# Design review: an antibody Fv against a DUF3870 protein

The target is a DUF3870 domain-containing protein from Bacillota, and the sequence used here may be one domain of it.

Target sequence: MYNKNTVYVIGHGKTSNDNAITERFKIFFIGFIIDTETDEIVDIGCSTTIPTTEEFIAGIFVGRKFDKFYEDIEQEVIRRYFGSSQKAIVVAYKDALKKYQEVKEKYY

The site combines a strand (Val42 to Ile44), a helical stretch (Pro51 to Ile60) and the loop that follows (Val62, Gly63, Arg64). Beside these lies a charged helical face carrying Asp72, Glu76, Arg79 and Arg80.

Starting Fv: VH: EVQLVQSGAEVKKPGASVKVSCKASGYSFRWFSIHWVRQAPGQGLEWIGGIKIYSGKKVYRRKFQGRVTMTADTSTSTVYMELSSLRSEDTAVYYCARTPPRRFANVWGQGTLVTVSS VL: DVQVTQSPSSLSASVGDRVTITCRSSQSLLDGDGKNKLSWYLHKPGKAPQLLIYEASNRESGVPDRFSGSGSGTDFTLTISSLQPEDFATYYCMQSITEPYTFGQGTKVEIK

Folding the sequences together gives this model.
């Protein structure tokens, strides 16, 4: 379904209070499908079961570039997403971006 | 590659209906909307309306409200636009266009000529 | 409804010329996310429209860098720095800040 030039990178939204306790099995994460030729985010999926929530998060990210950290993406989350996972979204974004940069350097 | 392939040209009489299909191929379709834009001979581009693929939500320009219906078949990745009570001024090329979040109409179908003549 | 008006309606130019097209909106296109909801399209007879610029100044992937967009609020400009033979077409601006989405009347760029 996805072009062979895309990669799937998963960012985890665990915060600094993610401790050694394994009972936190509901880890927030966002999977990003990224076109490595354009650095464009072409799809996302996240760990929510609420379709409206996933659609809203997708609206923030899909169509954006993934070549660097964009402060306006973080600010859009802060200004528009008022739920318990607000910080987790930003952390997942940063985590996935770091992983994507490693993939680009090593393979692309 | 993302492609939108539309159904072929149609000739209709006034008062009839036309249903234009727009088949999408590629990936990441669920977060996009499909919008319809037309161009009558010698005229500019005119937005008709759109449908969000994931939610099925629709919006129509007021002048078409009551005459236009947009539907999506996710199993075939196809969107339909039906325009009823056709008039001669509805003669135009009709385009479907994929609209990702944050940017309008970044991929277009090839266009479908609808001619309304008596 | 938000109206967008282009200037000029047509122009004649030669290959290599710098071309400037303006688009004026009846109200601000600057959205709460800090982005201007203004796009530019190229349209040739017999072909589908092609997105050139989105959010006033962002070039769509695959669009040559001779195309640039600028402006904010109500006044916007498309610039073609050095016109090429394939650039003879009609250009449209379009606002997507509020429904109904509306296009400018078009600017036809013709060979001199």
């Amino acid at each position: 379904m996805y072009n062979k030039n895309t990669v799937y990178v998963i960012g985890h939204g665990k915060t600094s209070n993610d401790n050694a306790i394994t009972e936190r099995f509901k880890i927030f994460f966002i999977g990003f499908i990224i076109d490595t030729e354009t650095d464009e985010i072409v799809d996302i999926g996240c760990s929510t079961t609420i379709p409206t929530t996933e659609e809203f998060i997708a609206g923030i990210f899909v169509g954006r570039k993934f070549d660097k950290f964009y402060e306006d993406i973080e600010q859009e989350v802060i200004r528009r997403y008022f739920g318990s996972s607000q910080k987790a979204i930003v952390v997942a974004y940063k985590d996935a971006l770091k992983k994507y940069q490693e993939v680009k350097e090593k393979y692309y | 590659e993302v492609q939108l392939v539309q159904s072929g040209a149609e000739v209709k009489k006034p008062g009839a209906s036309v249903k234009v299909s727009c088949k999408a191929s590629g990936y990441s379709f669920r977060w996009f909307s499909i919008h319809w834009v037309r161009q009558a001979p010698g005229q500019g581009l005119e937005w008709i309306g759109g449908i969000k693929i994931y939610s099925g939500k629709k919006v129509y320009r007021r002048k078409f409200q009551g005459r236009v219906t947009m539907t999506a078949d996710t199993s075939t990745s196809t969107v339909y636009m039906e325009l009823s009570s056709l008039r001669s001024e509805d003669t135009a090329v009709y385009y479907c266009a994929r609209t990702p979040p944050r940017r309008f109409a970044n991929v277009w179908g090839q266009g479908t000529l609808v001619t309304v003549s008596s | 409804d938000v109206q967008v008006t282009q200037s000029p309606s047509s122009l004649s130019a030669s290959v290599g010329d710098r071309v400037t097209i303006t688009c004026r909106s009846s109200q601000s296109l600057l959205d709460g996310d800090g982005k201007n909801k203004l796009s530019w399209y190229l349209h040739k007879p017999g072909k589908a429209p092609q997105l050139l610029i989105y959010e006033a100044s962002n070039r769509e992937s695959g669009v040559p860098d001779r195309f640039s967009g600028s402006g904010s609020g109500t006044d916007f400009t498309l610039t073609i720095s050095s016109l090429q033979p394939e650039d003879f077409a009609t250009y449209y601006c379009m606002q997507s800040i509020t429904e109904p989405y509306t296009f400018g009347q078009g600017t036809k760029v013709e060979i001199k």

Residues are numbered sequentially along each chain, and binder residues are marked VH or VL. All structures and binding effects here are computed, and none is a laboratory measurement. Each variant is compared with the parent sequence, the best design up to that point. The starting Fv cannot be placed reliably on the target.

## VH R102H

Variant VH R102H is predicted to enhance affinity. The Fv now takes up a defined position, with VH His102 in CDR-H3 resting against target Arg64. A compact, mostly neutral ring probably suits that positive neighbour better than another arginine does. The mutation is carried forward.

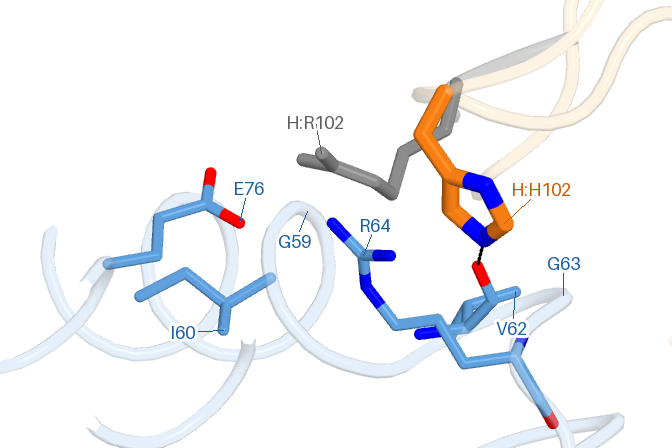
VH R102H is shown with target Val62, Gly63 and Arg64, with the old side chain gray, the new one orange and target residues blue. Only one of the repeated predictions is pictured each time, with dashes for its possible hydrogen bonds; some don't hold up in repeat predictions, and the text doesn't count them.

## VH P101G

VH P101G sends predicted affinity sharply down. VH Pro101 lies against target Gly59 and Val62, whereas the glycine variant has no dependable binding mode. Glycine removes the ring's contact surface and frees the backbone, and either change could unsettle CDR-H3. Proline stays.

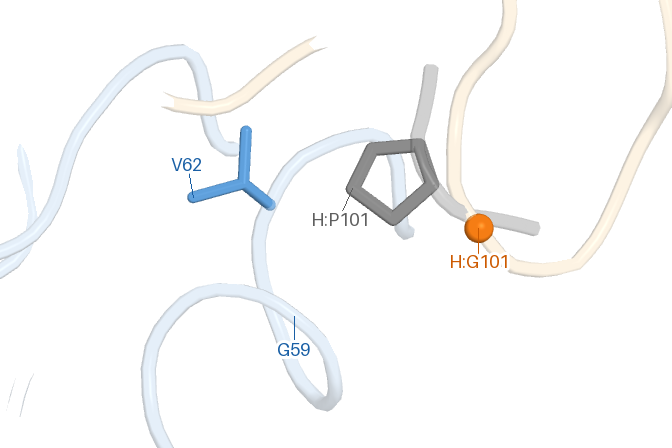
VH P101G is shown with target Gly59 and Val62.

## VH P100L and VL D33V

For VH P100L with VL D33V, modelled binding is higher. In CDR-H3, VH Pro100 only grazes target Gly63, while leucine reaches the hydrophobic Val62. In CDR-L1, VL Asp33 forms a salt bridge with target Arg79 but sits near the like-charged Glu76. Valine gives up both the attraction and the repulsion, and leans on target Arg79 and Arg80.

Elsewhere, VH Tyr27 gains contact with target Val42, VH Phe32 and Pro101 leave target Val62, and VH Arg98 loses its salt bridge to target Glu40. Both mutations are kept, and their contributions cannot be separated here.

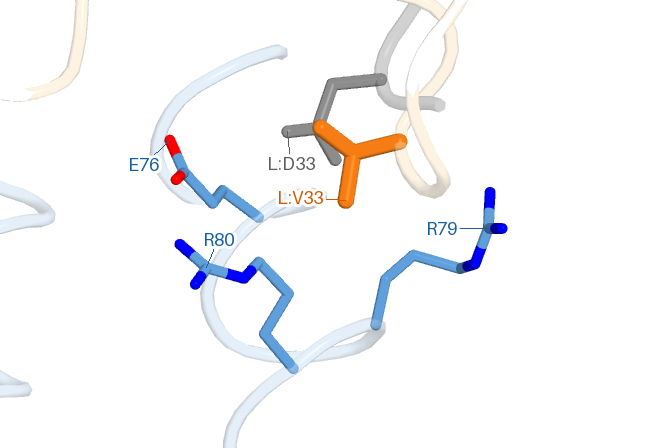
VL D33V is shown with target Glu76, Arg79 and Arg80.

## VH H102W and VL L30V

Grafting VH H102W and VL L30V onto the parent sequence leaves its predicted grip about the same. Tryptophan keeps histidine's contact with target Arg64, extends to Gly63 and hydrogen-bonds to the Val62 backbone. VH Phe32 regains target Val62, while VH Tyr27 loses target Val42. VL position 30, in CDR-L1, makes no lasting contact with either side chain. Neither mutation is adopted.

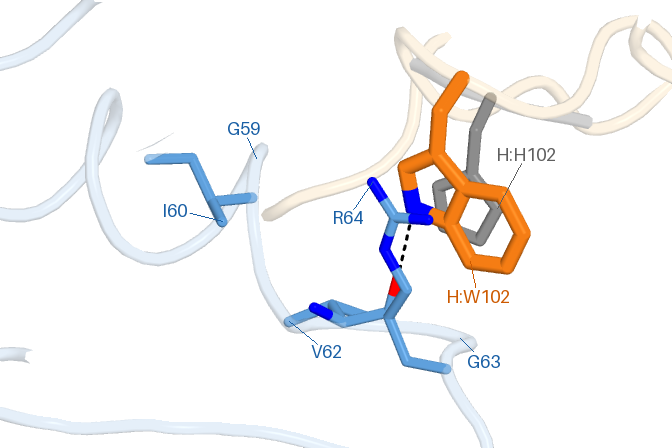
VH H102W is shown with target Val62, Gly63 and Arg64.

## VH H102W

Variant VH H102W, on its own, is predicted to preserve affinity. The same contacts come and go, which suggests that VL L30V matters little. The larger ring's extra contacts may be offset by the loss at target Val42. The parent sequence keeps histidine.

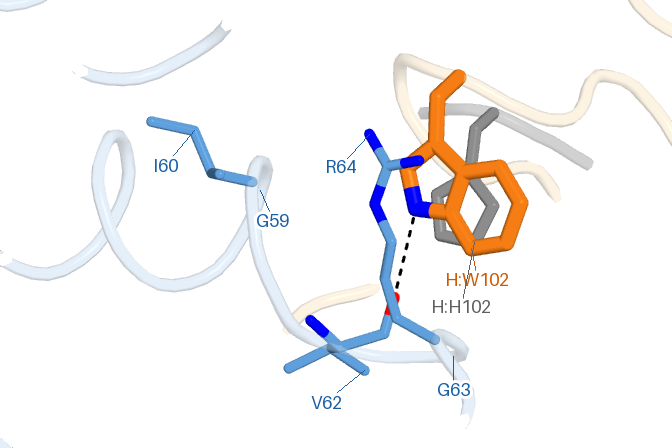
VH H102W is shown with target Gly59, Ile60 and Val62 to Arg64.

## VH Y27N and VL V33Y

VH Y27N with VL V33Y moves predicted affinity down. In CDR-H1, VH Tyr27 hydrogen-bonds to target Asp35, while asparagine bonds to the target Asn3 backbone, and both touch target Val42. VL Tyr33 retains valine's packing against target Arg79 and Arg80 and adds a backbone hydrogen bond to Arg79.

However, VH Leu100 loses target Val62, and VH Arg103 approaches the like-charged target Lys65. These indirect shifts may explain the decline, though neither mutation can be singled out. Both are dropped.

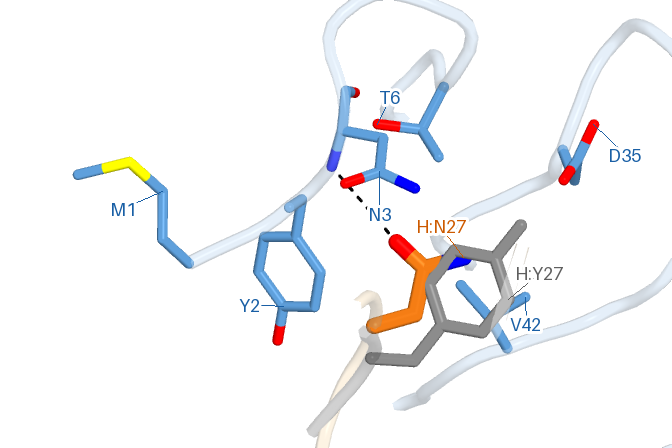
VH Y27N is shown with target Asn3, Asp35 and Val42.

## VH H102R

For VH H102R, computed binding is far lower. Restoring arginine removes the histidine ring from target Arg64, and the Fv again lacks a reliable placement, even with VH Leu100 and VL Val33 present. Repulsion between the two arginines is a plausible cause. Histidine stays.

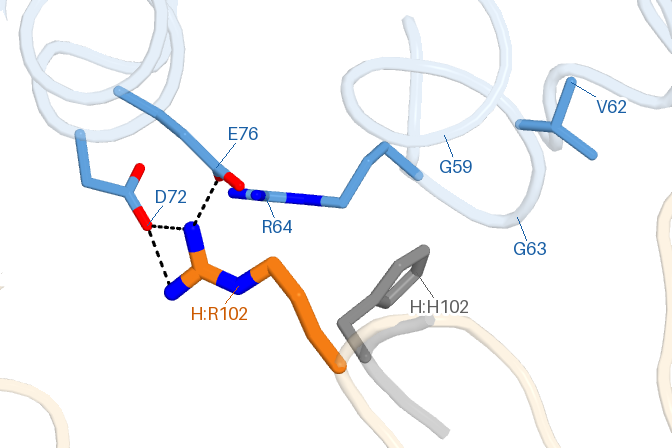
VH H102R is shown with target Arg64, Asp72 and Glu76.

## VH G26S and VL S61G

Adding VH G26S and VL S61G leaves the expected hold on the target essentially unchanged. VH position 26, in CDR-H1, loses a glancing contact with target Met1, and VL position 61, in CDR-L2, loses a hydrogen bond to target Lys65. Also gone are the VH Ser28 bond to target Asp43 and the packing of VH Leu100 on target Val62 and VL Val33 on target Arg79. The contacts do not explain why these losses cost so little. Neither mutation is kept.

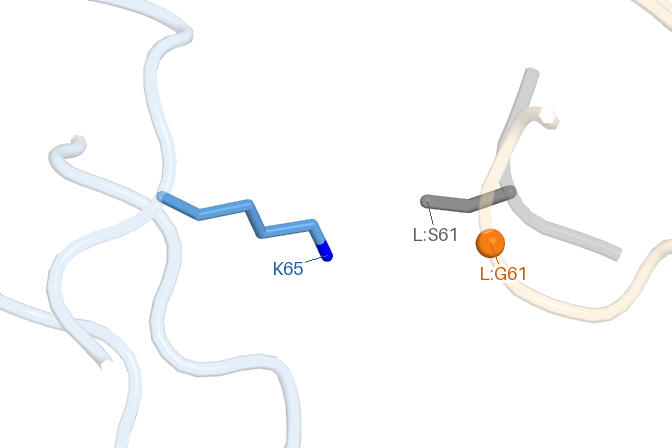
VL S61G is shown with target Lys65.

## VH N106D

Variant VH N106D is computed to be affinity-enhancing. Neither asparagine nor aspartate at this CDR-H3 position touches the target consistently, so the effect is probably indirect, perhaps through loop shape. VH Phe32 returns to target Val62 and VH His102 gains a hydrogen bond to that residue's backbone, while VH Tyr27 leaves target Val42. The mutation joins the parent sequence.

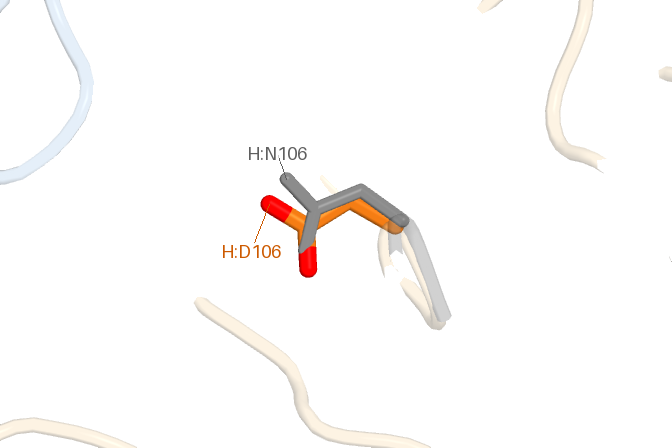
VH N106D is shown with no target residue near enough to draw.

## VH R103S and VL S61D

With VH R103S and VL S61D, predicted affinity falls steeply. In the parent sequence, VH Arg103 in CDR-H3 forms a salt bridge with target Glu40 and a hydrogen bond to the target Gly63 backbone, while VL Ser61 only brushes target Lys65. The variant cannot be positioned with confidence. Losing arginine's reach and charge is a likely cause, but the new aspartate may also contribute. Both mutations are discarded.

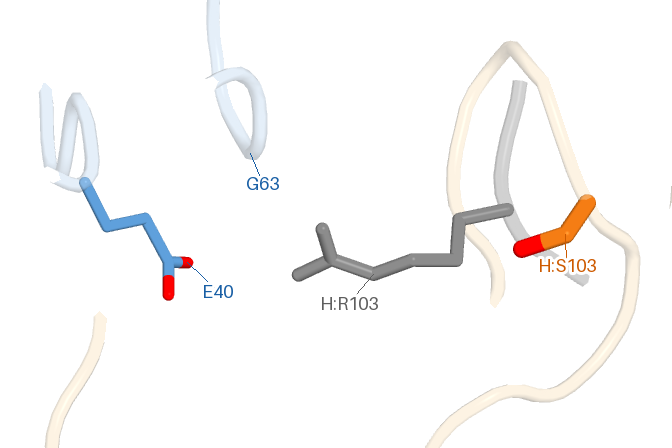
VH R103S is shown with target Glu40 and Gly63.

## VH L100T

For VH L100T, predicted binding is much lower. Leucine sits against target Val62, whereas the shorter, more polar threonine only skims Val62 and Gly63. VH His102 trades its hydrogen bond to the target Val62 backbone for bonds to those of Gly59 and Ile60, and VL Lys35 comes near the like-charged target Arg64. Leucine's hydrophobic contact appears to hold the loop in register, and it is retained.

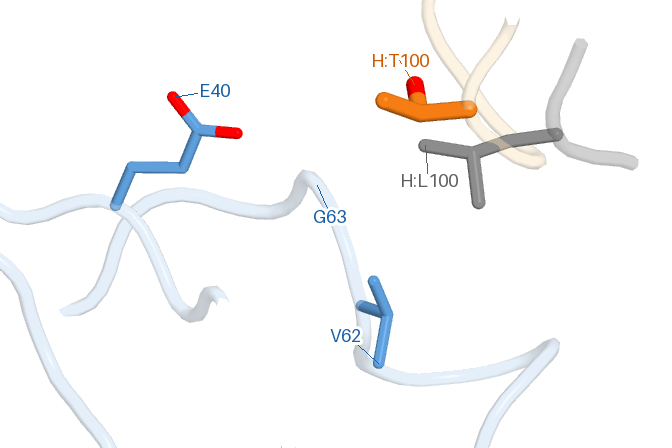
VH L100T is shown with target Glu40, Val62 and Gly63.

## VH R98D

Introducing VH R98D loosens the modelled grip on the target. VH Arg98, at the base of CDR-H3, scarcely meets target Glu40, and aspartate makes no persistent contact. VH Trp31 also loses its hydrogen bond to the target Ile44 backbone, and VH Phe32 loses target Val62. A negative charge near target Glu40 may displace the neighbouring CDR-H1. Arginine stays.

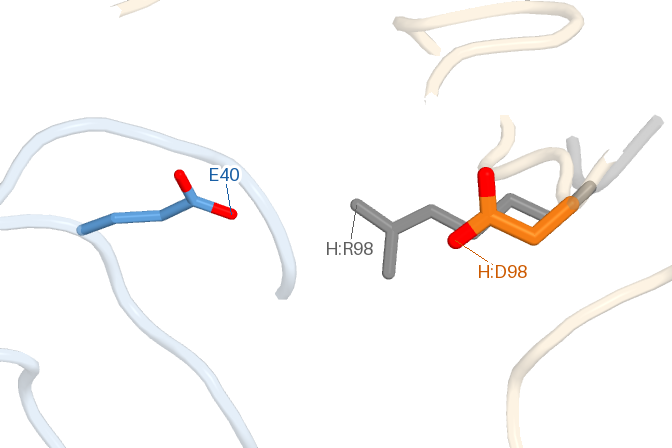
VH R98D is shown with target Glu40.

## VH L100V and VL G32E

The variant with VH L100V and VL G32E is predicted to lower affinity. VL Glu32 keeps glycine's backbone hydrogen bond to target Arg79 and adds a salt bridge to Arg80. VH Val100, however, hardly reaches target Val62. The VH His102 hydrogen bond moves from the target backbone at Val62 to Gly63, and VH Asp106 nears the like-charged target Glu40.

The resemblance to VH L100T suggests that length matters at this position as well as hydrophobicity, although valine is not tested alone. Neither mutation is kept.

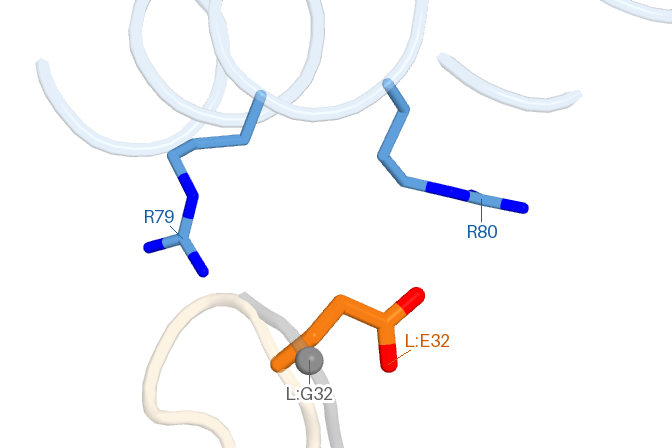
VL G32E is shown with target Arg79 and Arg80.

## VH S28T and VH H102W

VH S28T with VH H102W moves predicted affinity up. In CDR-H1, threonine touches target Asp43 as serine does, but its hydrogen bond switches from Asp43 to the target Val42 backbone. VH Trp102 keeps histidine's contacts with the target Val62 backbone and Arg64, and also covers Gly63. Hydrogen bonds to the target backbone are lost at Ile44 (from VH Arg30 and Trp31) and Gly63 (from VH Arg103).

Tryptophan alone is neutral in an earlier parent sequence, so the gain could reflect threonine, the pairing or the presence of VH Asp106. Both mutations are carried forward.

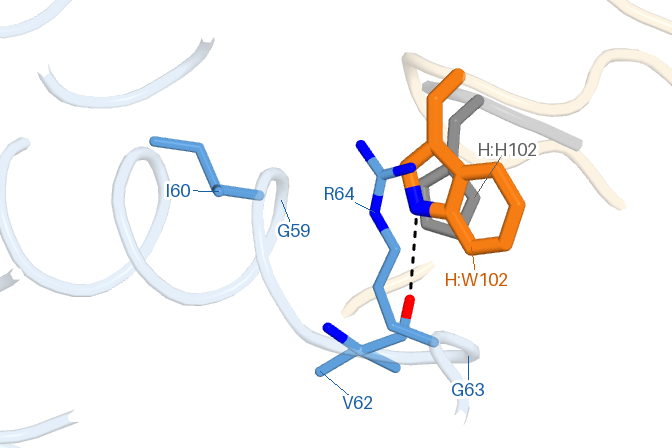
VH H102W is shown beside target Val62, Gly63 and Arg64.

## VH T28V

For VH T28V, expected binding is steady. Valine has threonine's branched shape without the hydroxyl, so it stays against target Asp43 but loses the bond to the Val42 backbone. That hydrogen bond seems to contribute little. Threonine remains.

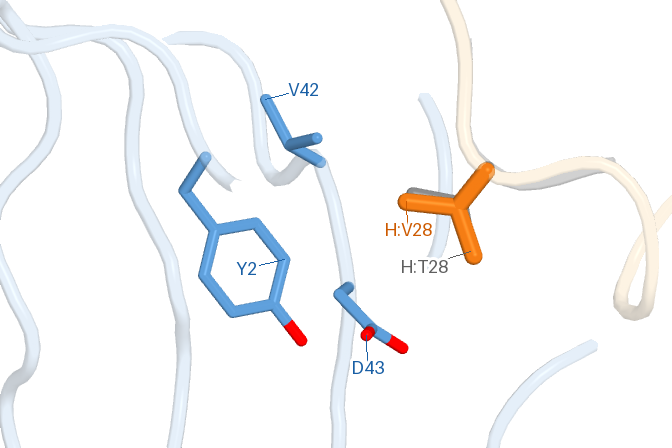
VH T28V is shown with target Tyr2, Val42 and Asp43.

## VH F32Y

Placing VH F32Y in the parent sequence leaves its predicted grip much as it is. Either ring at this CDR-H1 position rests on target Val62, and the added hydroxyl finds no target partner. Phenylalanine remains.

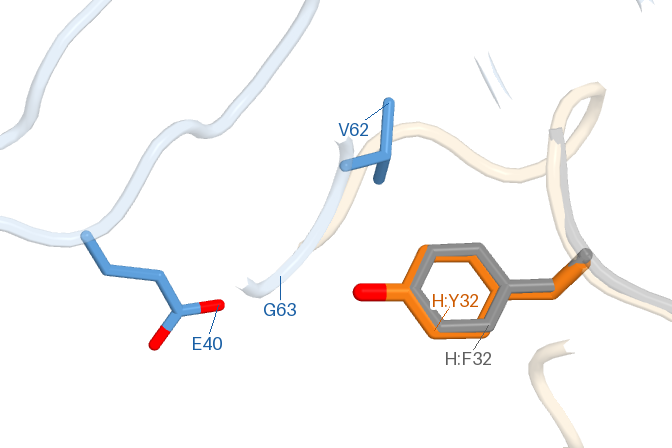
VH F32Y is shown with target Glu40, Val62 and Gly63.

## VH R30K and VH W102D

The variant with VH R30K and VH W102D is predicted to lower affinity greatly. In the parent sequence, VH Arg30 in CDR-H1 forms a salt bridge with target Asp43, and VH Trp102 lies along the target loop from Val62 to Arg64. The variant has no trustworthy binding mode.

Lysine preserves the charge, so the missing ring is the likelier cause, though it is not isolated. A charge complementary to target Arg64 does not appear sufficient. Both mutations are dropped.

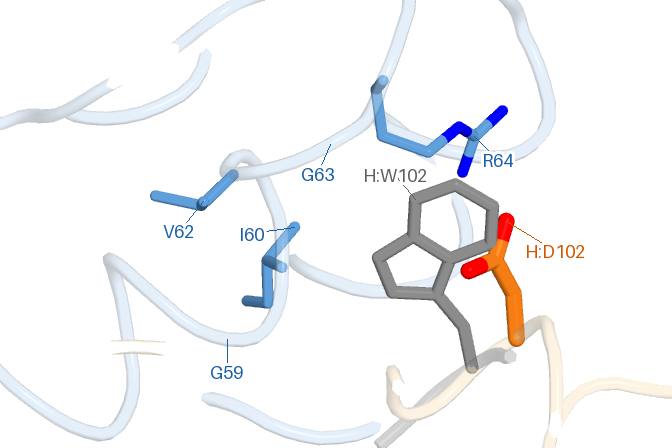
VH W102D is shown with target Val62, Gly63 and Arg64.

## VH Y54F

With VH Y54F, predicted affinity is about flat. Both rings at this CDR-H2 position lie against target Pro51 and Glu55, so the hydroxyl appears dispensable. The parent sequence keeps tyrosine.

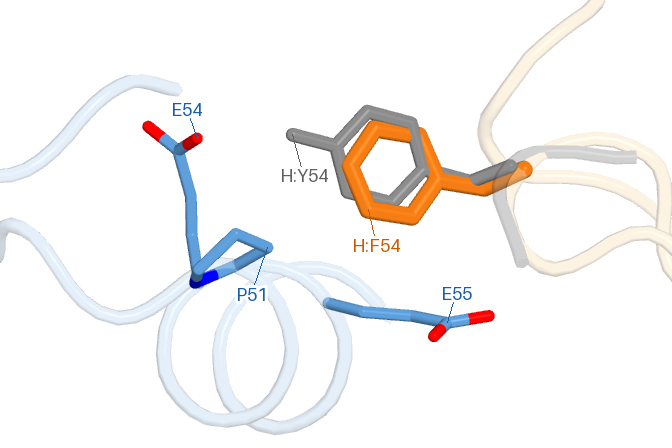
VH Y54F is shown with target Pro51, Glu54 and Glu55.

## The final design

The best design carries VH S28T, P100L, R102W and N106D, together with VL D33V. It is predicted to bind far better than the starting Fv, with moderate confidence in the modelled interface.

Final Fv: VH: EVQLVQSGAEVKKPGASVKVSCKASGYTFRWFSIHWVRQAPGQGLEWIGGIKIYSGKKVYRRKFQGRVTMTADTSTSTVYMELSSLRSEDTAVYYCARTLPWRFADVWGQGTLVTVSS VL: DVQVTQSPSSLSASVGDRVTITCRSSQSLLDGVGKNKLSWYLHKPGKAPQLLIYEASNRESGVPDRFSGSGSGTDFTLTISSLQPEDFATYYCMQSITEPYTFGQGTKVEIK

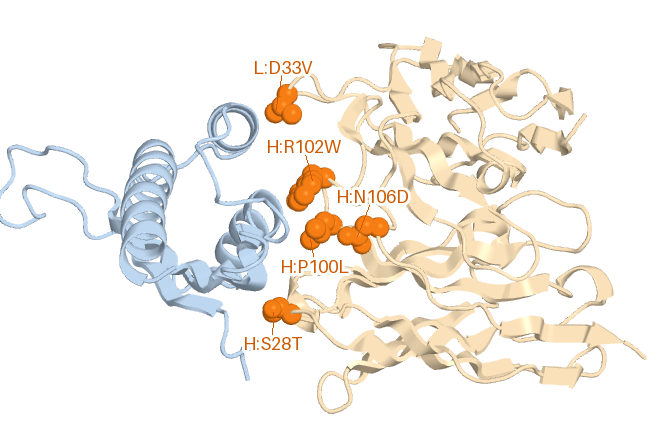
The final complex is shown with the target pale blue, the binder pale orange and side chains that differ from the start as orange spheres.

## What this target wants from a binder

The predictions favor a nonpolar core around target Val62, largely supplied by CDR-H3. This means leucine's reach at VH 100, proline at VH 101 against target Gly59, and histidine or tryptophan at VH 102 against target Arg64. They also favor aspartate at VH 106, arginine at VH 98 and, less certainly, arginine at VH 103, although none has a steady contact in the final model.

Around this core, VH Trp31 spans target Asp43, Glu54, Glu55, Ala58 and Val62, though no variant tests it, and VH Arg30 pairs with target Asp43. Threonine or valine serves at VH 28, and phenylalanine or tyrosine at VH 32 and VH 54. On the charged helix, VL Val33 lies against target Glu76, Arg79 and Arg80, the VL Gly32 backbone bonds to target Arg79, and VL Lys35 pairs with target Asp72. VL Asp31 remains near target Glu76, a possible repulsion that is untested.

The predictions argue against glycine at VH 101, short branched residues at VH 100, aspartate at VH 98, and arginine or probably aspartate at VH 102. They give no support for adding a peripheral hydrogen bond or salt bridge at the expense of packing on target Val62.